Mutating a nanobody against a HicA family toxin

The target was a HicA family toxin from a type II toxin-antitoxin system of Nitrosomonadales. The site was a mostly helical surface, where leucines and alanines lay among charged side chains.

Target sequence: MKYCSCKEINALVKALVREGWSFCRGGKHGKLLEPSGKIVLTVPSSPSDHRAFLNFKRDVRHVLSSLAM

Starting nanobody (VHH): QVQLVETGGGLVQAGGSLRLSCATSGFTSDFLSMGWYRQAPGKERELVASIISGGITNYADSVKGRFTISRDNAKNTISLEMNSLKPDDTAVYYCNINDLDRPIEENWGQGTQVTVSS

The two are predicted to dock like this:
């Protein structure tokens, strides 16, 4: 399943879904929900800016750090 | 270049135990997750157990309570302790690392066969 036109973001979302995260599409953007159901990430569909991957990676790392507390 | 080498597979009777080990080398960036997947003949590869960055562990429902994943950072190894094995656990087991910085590169080992006889 394709989650994002950015290859790097798509690969991260694929990995997270394999690990038990849930993906659903609402409106223009996808949503990723971590397994405990506490935190939602927005997944851009067709980002045009190379910085999109860096921003998404930061967001993922932030969620993972929050869950480890 | 990430390298993953699985060991510890073999033939075991139902109810028995095995310990799989994965030697990891060549990665220097933070990871998203590390873990074990398995693939039985005619089936798709499925998650068995993983360690997510930050230390949270995740298990497939079918192995919960029987399998334990652990990581030894000093030795760069990921282990899967498998207890109360069932014939349905028969599969090739693969070690996997998902690199947060280089997510397109899929990092899988060659696999190790686990066969559980009745």
């Amino acid at each position: 399943m394709k989650y994002c036109s950015c290859k790097e973001i798509n690969a991260l979302v694929k990995a997270l879904v394999r690990e038990g995260w849930s993906f659903c599409r609402g409106g223009k953007h996808g949503k990723l929900l971590e397994p405990s159901g506490k935190i939602v990430l927005t997944v851009p569909s067709s980002p045009s800016d190379h910085r999109a991957f860096l921003n998404f990676k930061r967001d993922v790392r932030h969620v993972l750090s929050s869950l480890a507390m | 270049q990430v390298q993953l080498v699985e060991t510890g597979g073999g033939l075991v009777q139902a109810g028995g135990s095995l310990r799989l080990s994965c030697a990891t080398s060549g990665f220097t960036s933070d990871f998203l997750s590390m873990g074990w997947y398995r693939q039985a003949p005619g089936k798709e590869r499925e998650l068995v157990a993983s360690i997510i960055s930050g230390g949270i562990t995740n298990y497939a429902d079918s192995v919960k309570g029987r399998f334990t994943i652990s990581r030894d950072n000093a030795k760069n190894t990921i282990s899967l302790e498998m207890n109360s094995l069932k014939p349905d656990d028969t599969a090739v087991y693969y070690c996997n690392i998902n690199d947060l910085d280089r997510p397109i590169e899929e990092n899988w080992g060659q696999g190790t066969q686990v066969t559980v006889s009745s």

All structures and binding effects here were predicted by computer, and none was measured in a laboratory. Numbering runs sequentially along each chain, without an antibody scheme. Mutations were always in the nanobody, and each mutant was built on and compared with the running best, initially the starting design.

1. N98Y+I104F was predicted to be very harmful. In CDR3, N98 had touched target A15 and hydrogen-bonded to R18, while I104 lay against target K7 and E8. The mutant could not be placed reliably. Aromatic rings may have been too bulky at one or both positions.

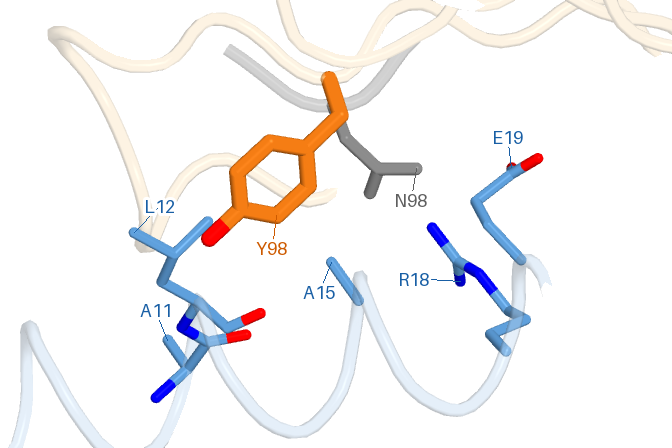
N98Y near target A15, R18 and E19, with the old side chain gray, the new one orange and target residues blue. Only one of the repeated predictions is pictured each time, with dashes for its possible hydrogen bonds; the discussion ignores those that don't recur across predictions.

2. D30Y+I52V+I104V scored below the starting design, and its binding geometry was uncertain. Tyrosine could not reproduce the salt bridge from D30, in CDR1, to target R61. The valines shortened side chains that had reached target L64 (from CDR2 position 52) and K7 and E8 (from 104).

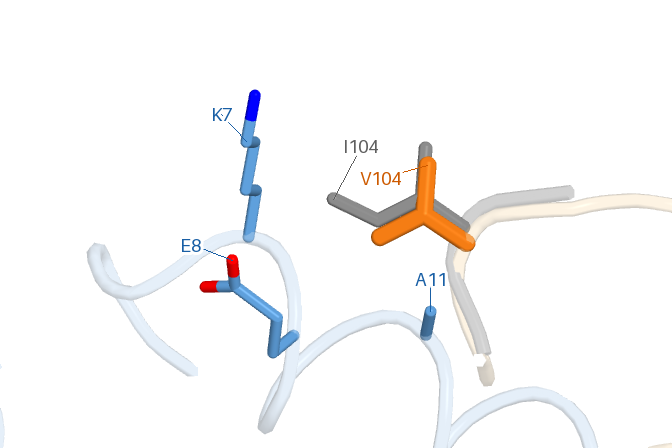
I104V near target K7, E8 and A11.

3. With S33E+G54V+P103G, predicted affinity decreased. S33 had hydrogen-bonded to target E19, G54 had grazed target A68, and P103 had nestled among target E8, A11, L12 and F53. No dependable pose emerged, but repulsion between two glutamates and the loss of proline's rigid ring were plausible costs.

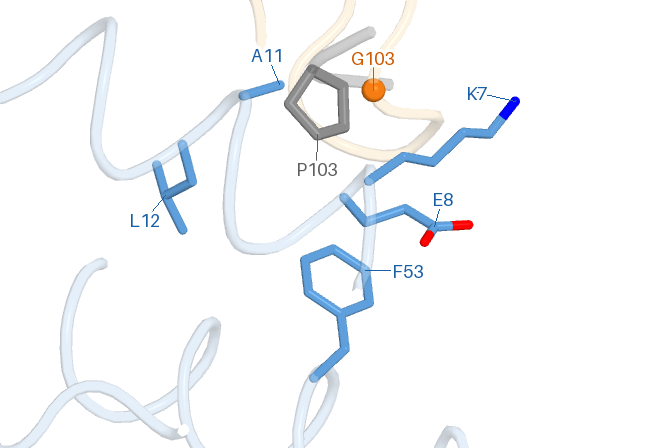
P103G near target E8, A11, L12 and F53.

4. S53L+I56R was predicted to strengthen binding and became the running best. In CDR2, serine had only brushed target L64, whereas leucine rested against both L64 and R61. Arginine gave up isoleucine's contact with target A68, kept L67 and formed a salt bridge with E34. Better nonpolar contact and the new charge pair probably helped, though their shares were not separated.

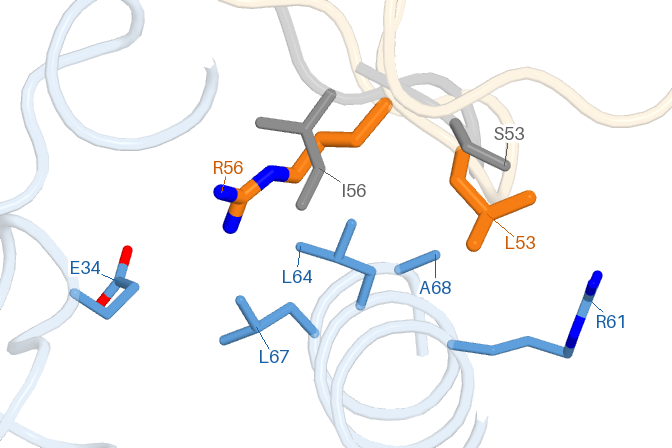
S53L+I56R near target E34, R61, L64, L67 and A68.

5. The predicted effect of L100R+P103L was strongly negative, leaving no trustworthy pose. L100 had sat against target L12, K57 and R61, so arginine would bring positive charge toward a basic patch. Leucine at 103 also removed the ring that had fitted beside target A11 and F53.

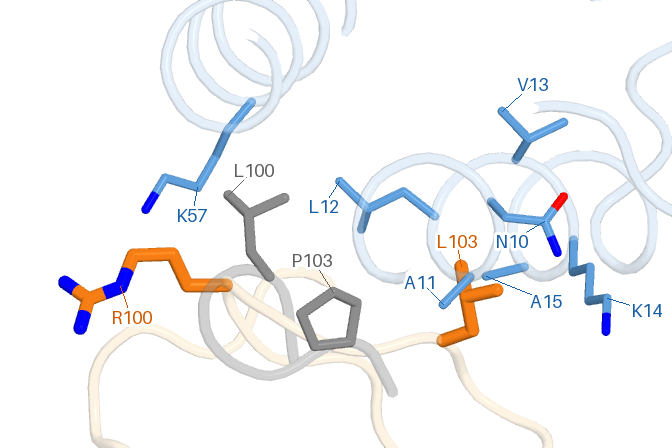
L100R+P103L laid onto the earlier design's pose, near target A11, L12, A15 and K57.

6. D30Y+L100V+D101Y scored far below the running best. It removed the acids that had paired with target R61 and K57 and shortened the leucine touching both. Lost charge complementarity was a likely cause, although the mutant's own contacts could not be established.

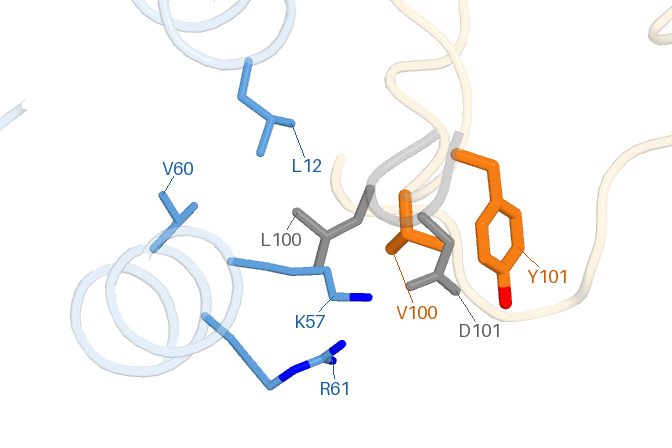
L100V+D101Y laid onto the earlier design's pose, near target L12, K57, V60 and R61.

7. For L53M+D101A+P103L, predicted affinity decreased sharply, and the model found no convincing arrangement. Methionine kept position 53 nonpolar beside target R61 and L64. Alanine, however, could not retain D101's salt bridge to target K57, and leucine might have disturbed the loop at P103.

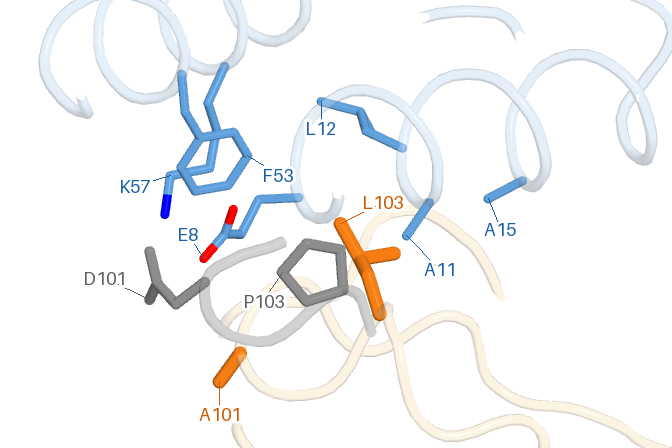
D101A+P103L near target A11, L12, F53 and K57.

8. L53S+R56I+I104Y was predicted to weaken binding greatly. It restored the original CDR2, removing the side chains that gripped target R61 and L64 and paired with E34. This amounted to the starting design plus I104Y, so the lack of a reliable pose suggested that tyrosine fitted badly beside target K7 and E8.

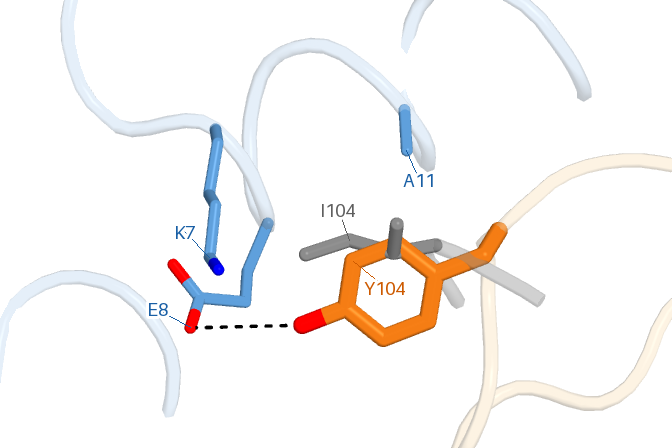
I104Y near target K7, E8 and A11.

9. I52L+R56I+R102Y had a large negative predicted effect. I52 had contacted target E19 and L64, while R102 had no consistent partner. Removing R56's salt bridge to target E34 may have contributed, but with the placement unresolved, the contacts could not explain so large a drop.

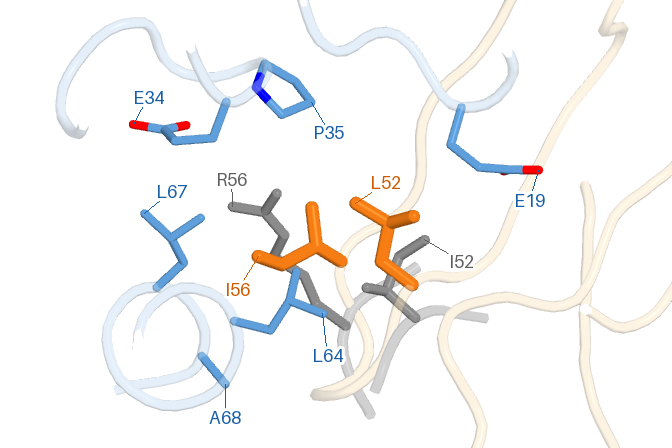
I52L+R56I near target E19, E34, L64 and L67.

10. D30W+S33L+S50N was predicted to be very harmful, and its pose was unclear. The serines, in CDR1 and CDR2, had both hydrogen-bonded to target E19. Leucine has no side-chain donor, and asparagine has a different reach, so this polar cradle was probably disrupted. Tryptophan also removed the charge paired with target R61.

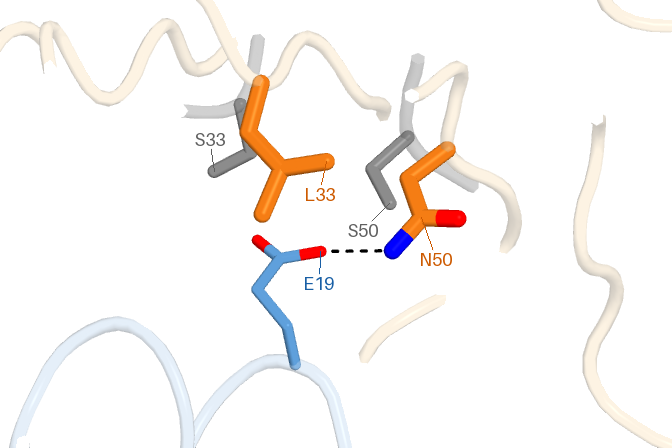
S33L+S50N near target E19.

11. R56V+N98F+D101M scored below the running best. Valine touched target A68 instead of E34 and L67. Phenylalanine lay against target A11, L12 and A15 but lost the hydrogen bond to R18, while binder P103 lost hold of A11 and L12. Methionine found no steady partner, although binder D30 picked up target K57 and binder L32 reached A15. The new contacts apparently could not repay those lost.

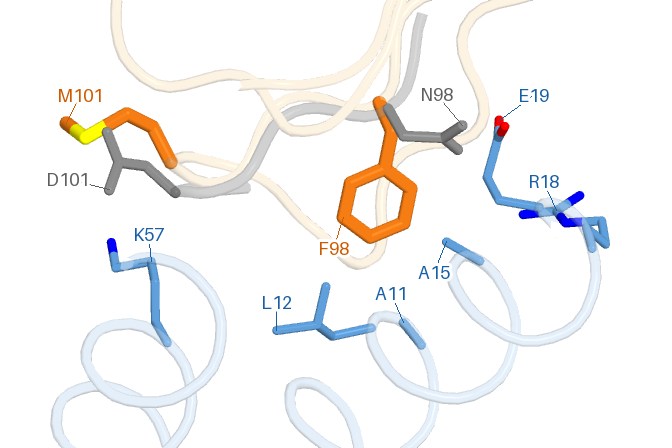
N98F+D101M near target A11, L12, A15, R18 and K57.

12. With G54M+P103I, predicted affinity decreased steeply. Methionine reached target S65 and A68, and isoleucine kept proline's neighbours, target E8, A11, L12 and F53. Binder L32 even gained target A15, and binder E106 paired with target R18. These contacts did not explain the result. Glycine and proline have unusual backbone preferences, so loop strain was one possibility.

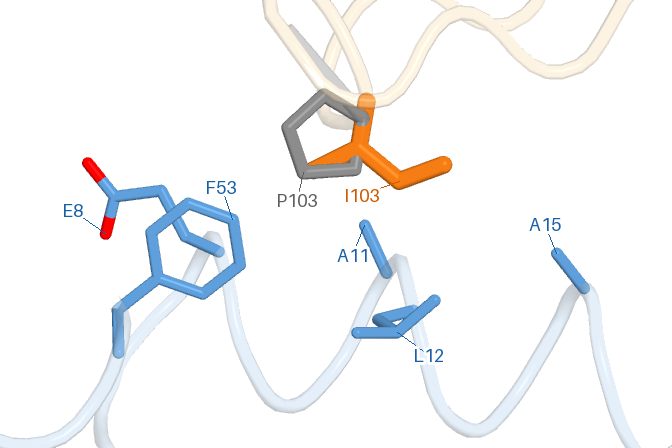
P103I near target E8, A11, L12 and F53.

13. D30Y+L53Y+N58K was predicted to weaken binding severely. The tyrosines replaced the acid paired with target R61 and the leucine against R61 and L64. N58 had hydrogen-bonded to both the backbone and side chain of target E19, a geometry lysine might not match despite its favorable charge. The new interface could not be modelled with confidence.

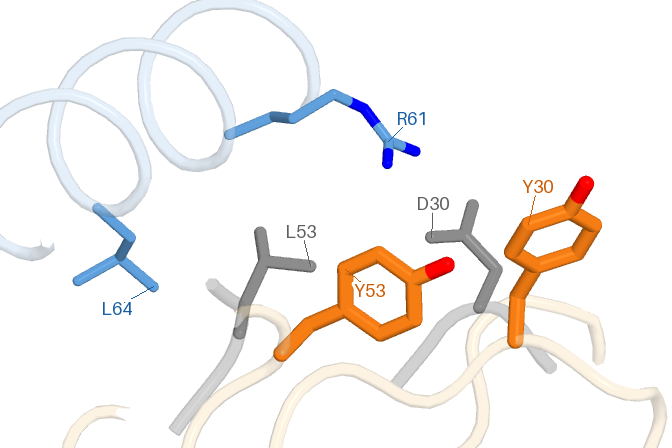
D30Y+L53Y laid onto the earlier design's pose, near target R61 and L64.

14. I52L+N98Q+I104T was predicted to be helpful and became the running best. Leucine kept target E19 but let go of L64, glutamine preserved the A15 contact and R18 hydrogen bond, and threonine stayed against K7 and E8. Binder Y37, in the framework, gained a hydrogen bond to target R18, and binder D101 added a salt bridge to target R61. A subtle resettling may have produced the gain, which could not be credited to any single mutation.

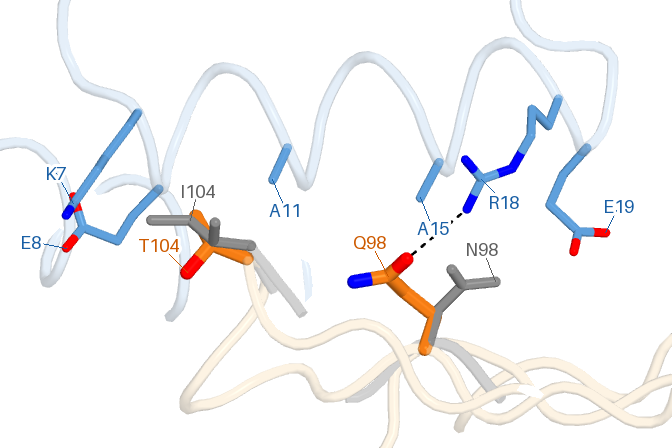
N98Q+I104T near target K7, E8, A15 and R18.

15. The predicted effect of R56Q+T104D was negative. Glutamine exchanged the target E34 salt bridge and L67 contact for a hydrogen bond to the L64 backbone. Aspartate paired with target K7 but sat near the like-charged E8, which may have offset that benefit. Binder L52 regained target L64, while binder D101 lost target R61.

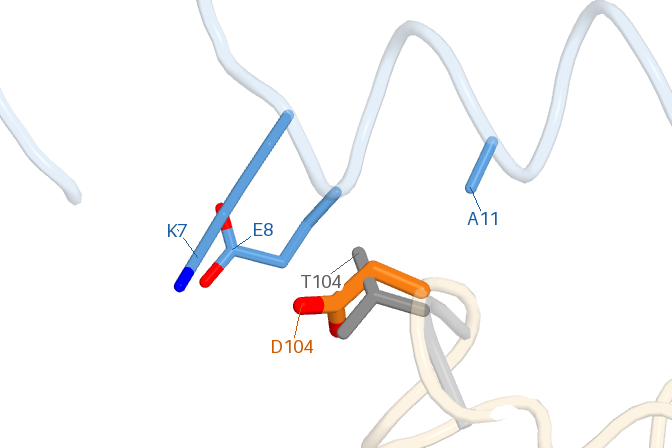
T104D near target K7, E8 and A11.

16. D99V+D101W scored far below the running best. Position 99 only skimmed target L12 before and after. Tryptophan replaced the salt bridges to target K57 and R61 with glancing contact at F53 and K57, and binder L100 also lost target R61. The missing charge at 101 was the likelier cause, though D99 might have supported the loop.

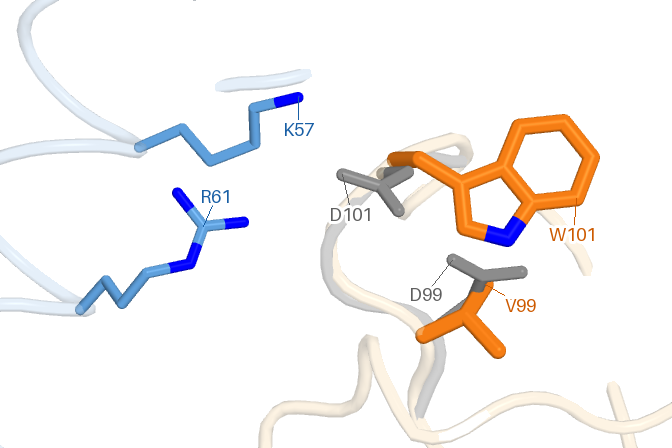
D99V+D101W near target K57 and R61.

17. L32P+S50G+T104I was predicted to be very harmful. Proline lost leucine's contact with target L16, glycine lost the hydrogen bond to E19, and isoleucine kept K7 and E8. Binder N96 gained a hydrogen bond to target R18, but binder L53, R56 and N58 let go of target R61, L67 and the E19 side chain, respectively. The changes at 32 and 50 seemed the likelier culprits, since earlier running bests had carried I104.

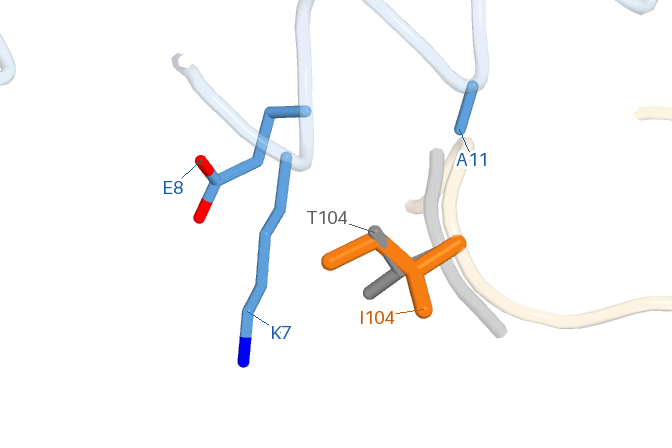
T104I near target K7, E8 and A11.

The overall best was mutant 14, carrying I52L+S53L+I56R+N98Q+I104T. It scored far above the starting design, and its interface was predicted with confidence.

Final sequence: QVQLVETGGGLVQAGGSLRLSCATSGFTSDFLSMGWYRQAPGKERELVASILLGGRTNYADSVKGRFTISRDNAKNTISLEMNSLKPDDTAVYYCNIQDLDRPTEENWGQGTQVTVSS

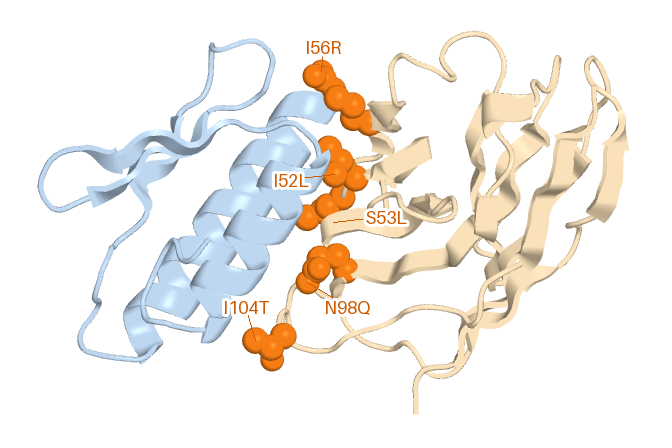
The whole final complex, with the target pale blue, the binder pale orange and side chains differing from the start as orange spheres.

Because mutations always came in groups, the preferences at individual positions remained inferences. The predictions favored matched charges: binder D30 and D101 facing the target's K57 and R61 patch, and binder R56 reaching target E34. They favored compact hydrogen-bond donors around target E19 (binder S33, S50 and N58), with binder L47 and L52 alongside. Target R18 was well served by binder Y37 and an amide at 98.

For nonpolar contact, the predictions favored binder L32 against target L16, binder L53 against target L64, and binder L100 and P103 around target L12. Small, neutral threonine at 104 suited the mixed charges of target K7 and E8. They disfavored mutants that stripped the salt bridges, disturbed the donors around target E19, replaced binder G54 or P103, or put aromatic rings at binder positions 30, 98, 101 or 104.